# Edits to an antibody Fv against a Rhodobacterales antitoxin-domain protein

The target was the antitoxin Xre/MbcA/ParS-like toxin-binding domain-containing protein from Rhodobacterales.

Target sequence: MINKPTGGTSRANHERDGSGLTDLCARLVQKYVLDCQKFSAFYTGTATRPVWDRILNEVTGNEELAAEFSMRPQPYFDGQSIVSHCTTQEGIQAVEGFLTQVEYGVYA

Starting Fv, with heavy (HC) and light (LC) chains each numbered sequentially: VH: QVQLVQSGAEVKKPGASVKVSCKAFGYTSDKDFSHWVRQAPGQGLEWVGWIKIGDGATNYAQKFQGRVTMTRDTSISTAYMELSRLRSDDTAVYYCARIGFDIEYFDPNNYWGQGTMVTVSS VL: DIQMTQSPSSVSASVGDRVTIACRASQSNNGKANWYQQRPGKAPQLLISASKALQSGVPSRFSGSGSGTDFTLTINSLQPEDFATYYCQQNDGESKTFGGGTKLEIK

The predicted pose of the binder on its target:
């Protein structure tokens, strides 16, 4: 007996698996590209590079953790990441205040 | 998990000093802060200050400047708070707490000792 | 220095009630506030950070809101274990400031 599912191909799963899976993969790739572009702008930006250096040197001590921390949605910023919040000068100041709280044990 | 165990209750006369200890059991980090918070009977919470475990840096509330000293002994995982020139209005429960941001889980820590009653009476 | 004003100072309520506790900061420092719960004879416990983020293990009947200088803790459908004192708290640079507390009592 062939080791093949006996389910019909007319199910929503098959149709989604065909074109739906390709669409999901395309959207995932687009999301990662956009995230990388945002991170790159943050990492190389004149106004934001000091924020990156502070996260790396004072908070994490590790580049991979610093990247993860900077990109992770933060409840403190209503689900925005540090990278996304740093697109304005007001956001940069808010992030620097947040980092002070993290560094000095007064976040909560 | 971290557990904080404080020294026992103290009765002091005005003008004396008291030193409260807070021993940590479990995982600790040199990035941790030991906070001290007091609560007079029937009253609210009042922040006294913090000490950073790794380097001993301190920050005291203005009200306690010049009367409070915080130290730690990392070899026994213990933080201390000493309050001098005691007055009757220093009567309170004194709590130690480890409050900080867990770098590995990116989540706030919040661990408290059981409290130490300090009574200042003539 | 930031001062935190809580209201009411006490509230009497029944199991199943909705209770709202208000907190006002004298300055808009970071626009965030924390909430602590203290049961009688126990140490305080963090309930909500960053105005609205529930600490792990906190039931969903608790919610926080607010920004700027005005913050609110809401408890939907009070349970017997919720009768405690609640403190709002804000950080002032490297320091902490607590509100005066709100005692929630069984009616």
């Amino acid at each position: 007996m062939i080791n093949k599912p006996t389910g019909g191909t007319s199910r929503a799963n098959h149709e989604r698996d065909g074109s739906g899976l390709t669409d999901l993969c395309a959207r995932l790739v687009q999301k990662y590209v956009l995230d990388c572009q945002k991170f790159s702008a943050f990492y190389t930006g004149t106004a934001t590079r000091p924020v990156w250096d502070r996260i790396l040197n004072e908070v994490t001590g590790n580049e991979e953790l610093a990247a993860e921390f900077s990109m992770r949605p933060q409840p403190y910023f209503d689900g925005q990441s540090i990278v996304s919040h740093c697109t304005t000068q007001e956001g940069i100041q808010a992030v620097e205040g947040f980092l002070t709280q993290v560094e000095y044990g007064v976040y909560a | 998990q971290v557990q904080l165990v404080q020294s026992g209750a103290e009765v002091k006369k005005p003008g004396a000093s008291v030193k409260v200890s807070c021993k940590a059991f479990g995982y600790t980090s040199d990035k941790d802060f030991s906070h001290w918070v007091r609560q007079a009977p029937g009253q609210g919470l009042e922040w006294v200050g913090w000490i950073k475990i790794g380097d001993g840096a301190t920050n005291y509330a203005q009200k306690f400047q010049g009367r409070v000293t915080m130290t730690r002994d990392t070899s026994i995982s213990t933080a201390y708070m000493e309050l001098s020139r005691l007055r009757s209005d220093d009567t309170a429960v004194y709590y130690c707490a480890r409050i900080g941001f867990d770098i590995e889980y990116f989540d706030p820590n919040n661990y408290w000792g059981q409290g130490t009653m300090v009574t200042v009476s003539s | 220095d930031i001062q935190m004003t809580q209201s009411p100072s006490s509230v009497s309520a029944s199991v199943g009630d909705r209770v709202t506790i208000a907190c006002r900061a004298s300055q808009s420092n970071n626009g965030k506030a924390n909430w602590y719960q203290q049961r009688p004879g126990k140490a305080p416990q963090l309930l909500i950070s960053a105005s609205k983020a529930l600490q792990s293990g906190v039931p969903s009947r608790f919610s926080g809101s607010g920004s700027g200088t005005d913050f609110t803790l809401t408890i939907n459908s009070l349970q017997p274990e919720d009768f405690a004192t609640y403190y709002c708290q804000q950080n002032d640079g490297e320091s902490k400031t607590f509100g005066g507390g709100t005692k929630l009592e069984i009616k």

All structures and outcomes were computed rather than measured, with each edit judged from its predicted interface.

## Step 1: HC H35->S

HC H35, in CDR-H1, hydrogen-bonded to the backbone of target G105. Serine was predicted to impair binding severely, and the starting design remained the current lead. The variant could not be placed reliably on the target. Serine was probably too short to supply the same bond.

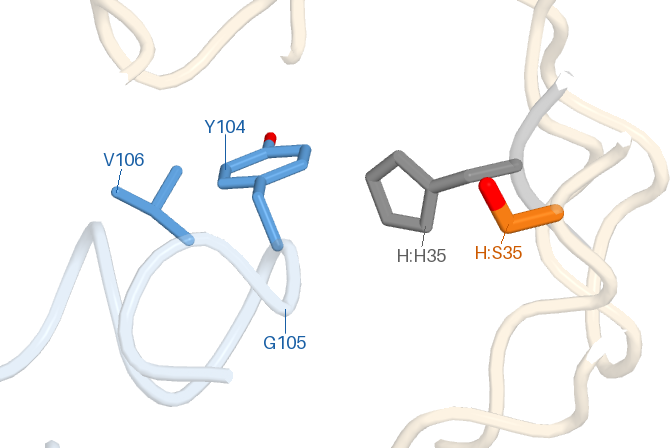
HC H35->S beside target Y104, G105 and V106, with the old side chain gray, the new one orange and target residues blue. The close-ups each come from a single predicted structure, whose polar contacts are dashed; the description keeps to bonds found in a majority of the models.

## Step 2: HC F106->V

In CDR-H3, HC F106 lay against target F69 and R72. Predicted affinity increased with valine, and the edit was carried forward. Valine only grazed target P75, but HC W50 gained a hydrogen bond to the target Y104 backbone, and the HC I103 backbone gained one to target R72. HC F33 lost contact with target E103, as did HC I103 with target V59. Removing the ring may have let the heavy-chain loops settle more favorably.

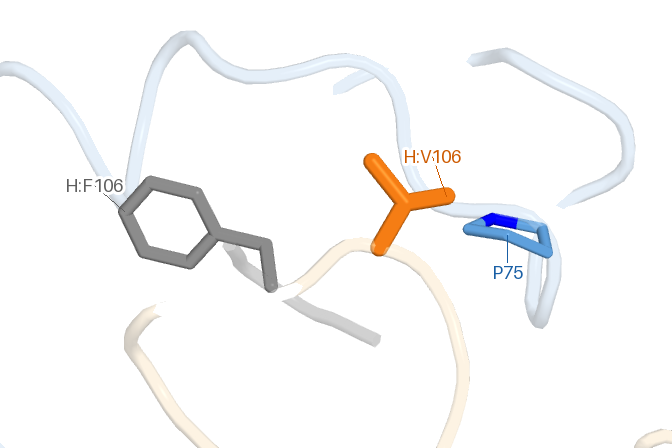
HC F106->V near target P75, with the old binder superimposed on the new pose.

## Step 3: HC W50->D

HC W50, in CDR-H2, rested on target Y104 and bonded to its backbone. Aspartate came out far behind in the prediction and was dropped. No dependable binding geometry emerged, plausibly because a small, charged side chain could not cover the tyrosine as the broad indole had.

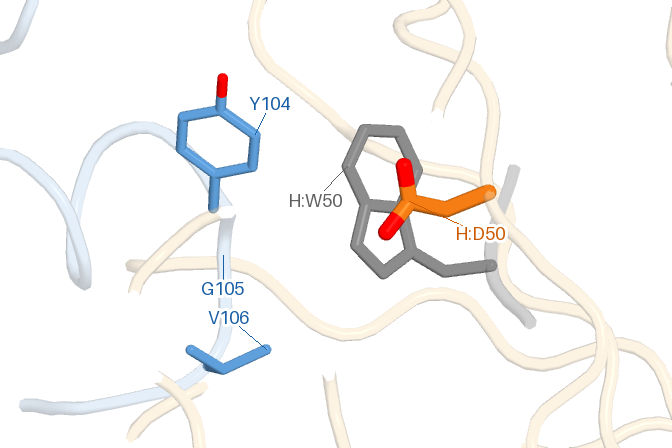
HC W50->D with target Y104, G105 and V106.

## Step 4: HC G100->R

HC G100, in CDR-H3, made only marginal contact with target Y107 and A108. Arginine decreased predicted affinity, so the current lead stood. The new side chain merely brushed target Y107. HC F33 regained target E103 and LC K32 formed a salt bridge with target D78, but framework residue LC Y36 lost its hydrogen bond to the target A108 backbone. The bulk may have shifted the interface without adding a useful contact of its own.

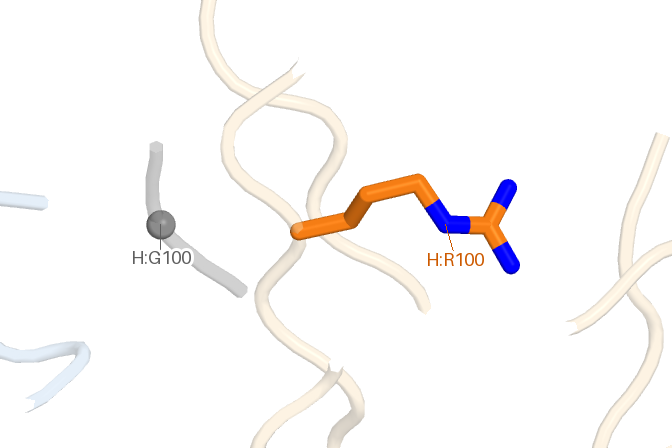
HC G100->R, with the old binder superimposed on the new pose and no target residue near enough to draw.

## Step 5: HC F101->T

The ring of HC F101, in CDR-H3, sat among target F69, F98, V102 and Y107. Predicted affinity fell sharply with threonine, and phenylalanine was kept. The modelled complex became uncertain. A short, polar side chain likely left this hydrophobic pocket unfilled.

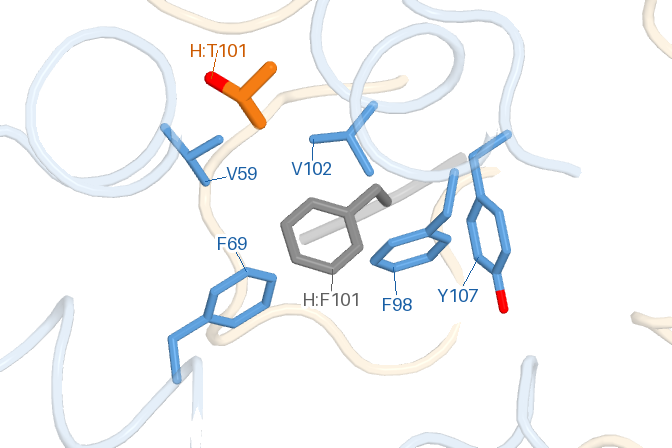
HC F101->T, overlaid on the earlier design's pose, with target V59, F69, F98, V102 and Y107.

## Step 6: LC K32->W

LC K32, in CDR-L1, ran alongside target Y76 and hydrogen-bonded to its backbone. Tryptophan came out behind the current lead in the prediction and was not retained. It preserved those interactions and reached target Q101, while LC N34 gained a hydrogen bond to the target Y107 backbone. The contacts did not explain the decline.

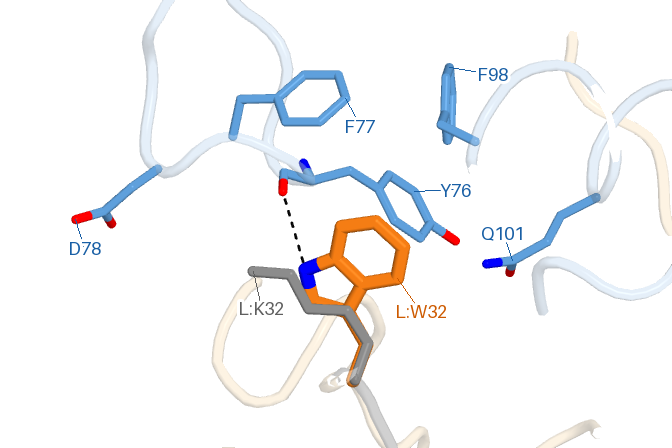
LC K32->W among target Y76, F77, D78, F98 and Q101.

## Step 7: LC K52->Y

In CDR-L2, LC K52 formed a salt bridge with target D78. Tyrosine was predicted to impair binding, and lysine stayed. The neutral ring scarcely reached target D78, which paired with LC K32 instead. That replacement apparently did not make up for the original charge pair.

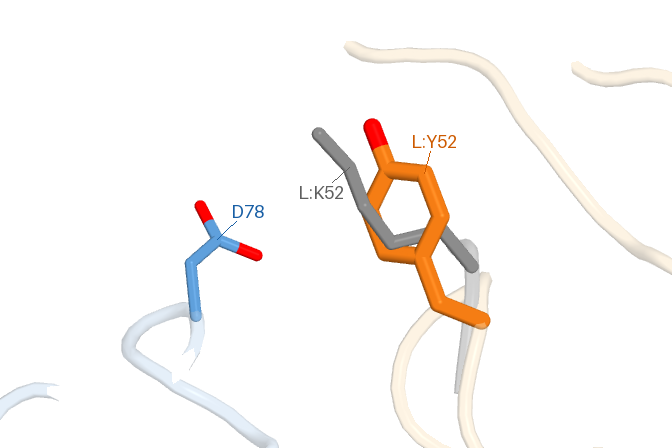
LC K52->Y next to target D78.

## Step 8: LC A50->V

LC A50, also in CDR-L2, touched target Y76. Valine was predicted to improve binding, and this variant became the current lead. It kept target Y76 and added target P75 and Y107. Its extra methyl groups probably filled spare room against these rings.

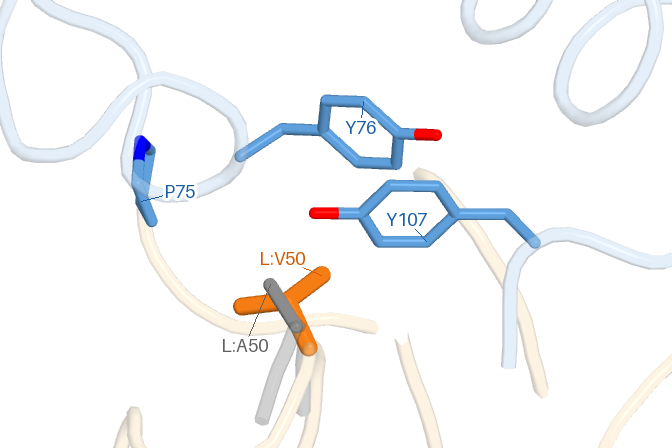
LC A50->V with target P75, Y76 and Y107.

## Step 9: HC P108->I

HC P108, in CDR-H3, nestled against target Y107 and A108. Isoleucine caused a large decrease in predicted affinity and was discarded. The prediction gave no trustworthy arrangement of the complex. Proline's compact ring and restricted backbone may have shaped the loop around the end of the target chain.

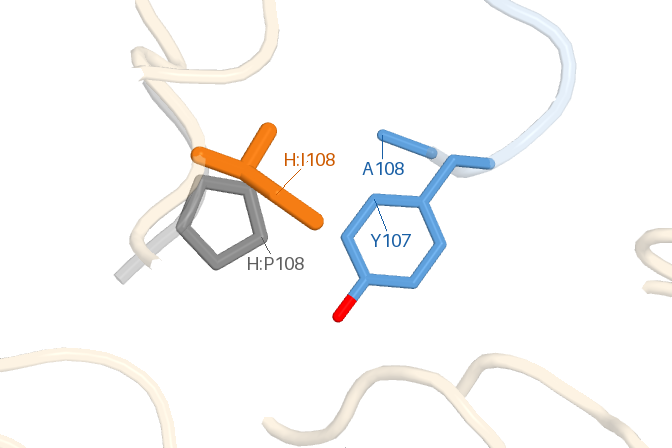
HC P108->I beside target Y107 and A108.

## Step 10: LC N30->Y

LC N30, in CDR-L1, only skimmed target Y76, G97 and Q101. Tyrosine came out ahead in the prediction and joined the current lead. It packed against target G97 and Q101. Glycine leaves an open patch on a helix, which likely suited a flat aromatic ring.

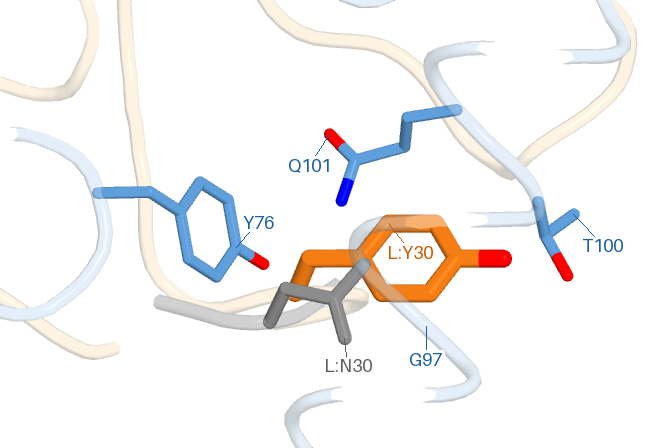
LC N30->Y with target Y76, G97, T100 and Q101.

## Step 11: LC G93->L

In CDR-L3, LC G93 had faint contacts with target Y104 and V106. Leucine was predicted to impair binding greatly, so glycine was retained. The new side chain met target T100, and contacts alone did not account for the loss. The loop may have depended on glycine's small size or backbone freedom.

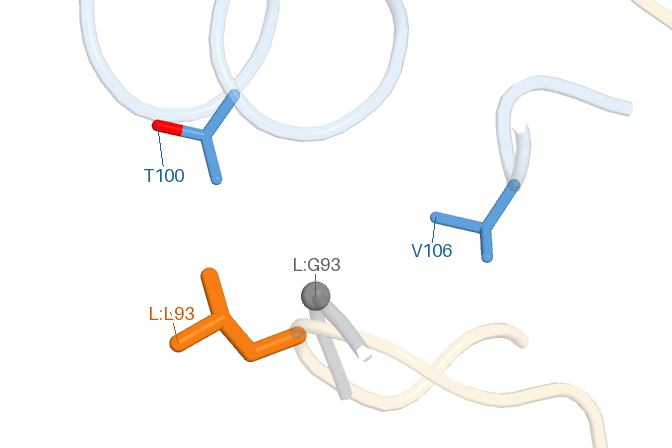
LC G93->L near target T100 and V106.

## Step 12: LC Y30->S

LC Y30 covered target G97 and Q101. With serine, predicted affinity dropped steeply, and tyrosine stayed. Serine hardly reached target Y76 and Q101. HC F101 also lost contact with target F98, and LC N91 lost its hydrogen bond to target Q101. Together with step 10, this suggested that small polar residues could not provide the packing this site favored.

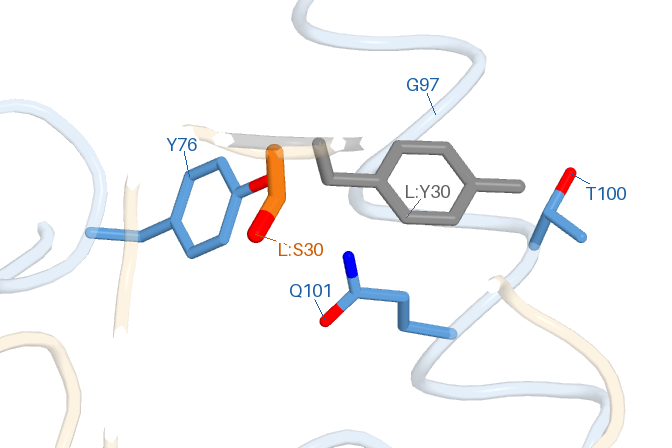
LC Y30->S with target Y76, G97, T100 and Q101.

## Step 13: HC W50->M

HC W50 still lay against target Y104 and bonded to its backbone. Methionine finished far behind in the prediction, leaving the current lead unchanged. It made only glancing contact with target Y104. HC F101 parted from target F98, HC I103 left target L65, and LC N91 no longer bonded to target Q101. Since aspartate had also fared poorly, the indole's shape and hydrogen-bond donor seemed to matter beyond simple hydrophobicity.

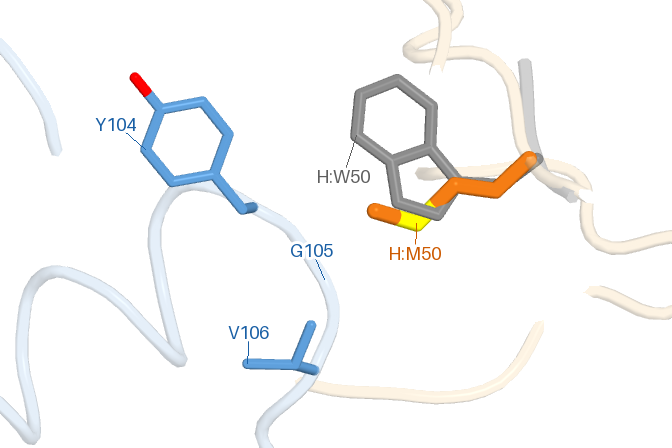
HC W50->M beside target Y104, G105 and V106.

## Step 14: HC F33->Y

HC F33, in CDR-H1, leaned on target Y104 and G105. Predicted affinity decreased substantially, and the edit was set aside. Tyrosine kept those contacts, touched target E103 and hydrogen-bonded to its backbone, but HC F101 lost target F98. Accommodating the hydroxyl may have disturbed the hydrophobic pocket or cost more in desolvation than the bond repaid.

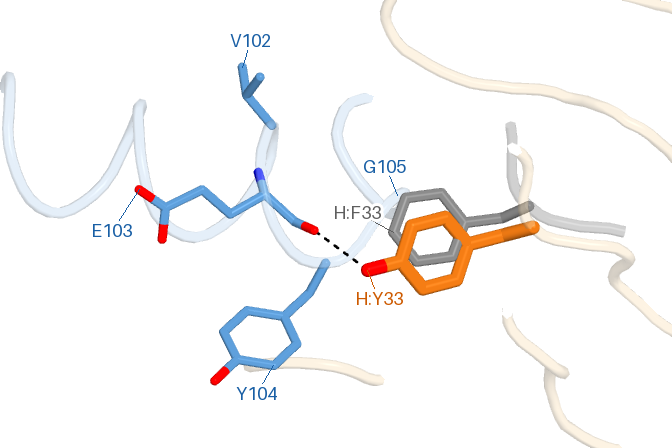
HC F33->Y with target V102, E103, Y104 and G105.

## Step 15: HC I99->L

HC I99, at the start of CDR-H3, lightly touched target A108. Leucine was predicted to impair binding strongly and was not carried forward. It grazed target G105 and A108, while LC N91 gained a hydrogen bond to the target Y107 backbone. These contacts left the result unexplained, although isoleucine's branching may have supported the base of the loop.

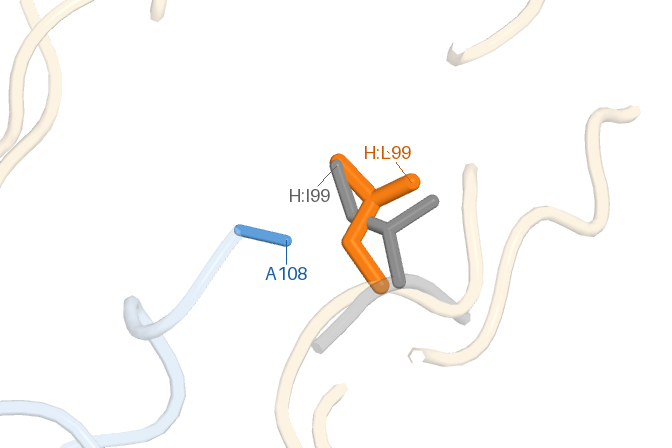
HC I99->L near target A108.

## Final design: HC F106->V / LC A50->V / LC N30->Y

The best design was the variant from step 10: VH: QVQLVQSGAEVKKPGASVKVSCKAFGYTSDKDFSHWVRQAPGQGLEWVGWIKIGDGATNYAQKFQGRVTMTRDTSISTAYMELSRLRSDDTAVYYCARIGFDIEYVDPNNYWGQGTMVTVSS VL: DIQMTQSPSSVSASVGDRVTIACRASQSNYGKANWYQQRPGKAPQLLISVSKALQSGVPSRFSGSGSGTDFTLTINSLQPEDFATYYCQQNDGESKTFGGGTKLEIK

It came out far ahead of the start in the prediction, with a confidently modelled interface.

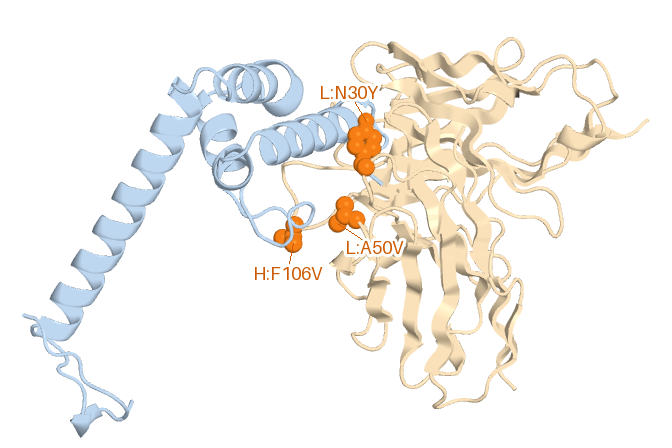
The whole final complex, with the target pale blue, the binder pale orange and side chains that differ from the start as orange spheres.

## What the predictions favored

The interface centered on the target's last residues, Y104 to A108. The predictions favored tryptophan at HC 50 and phenylalanine at HC 33 against target Y104, histidine at HC 35 for the target G105 backbone, and proline at HC 108 against target Y107 and A108. HC 101 called for a large hydrophobic ring among target F69, F98, V102 and Y107. LC N34, N91 and K96 also held this terminal segment but were never varied.

Around that core, the predictions favored an aromatic ring at LC 30 over target G97 and Q101, and a small branched hydrophobe at LC 50 against target P75, Y76 and Y107. Lysine was preferred at LC 32 beside target Y76 and at LC 52 opposite target D78, and valine over phenylalanine at HC 106.

The changes to avoid were smaller replacements for HC H35, W50 or F101, bulky ones for HC G100 or LC G93, and loss of the LC K52 charge. Even the conservative HC F33->Y and HC I99->L carried large predicted penalties despite new hydrogen bonds, so added contacts alone were a poor guide to predicted affinity.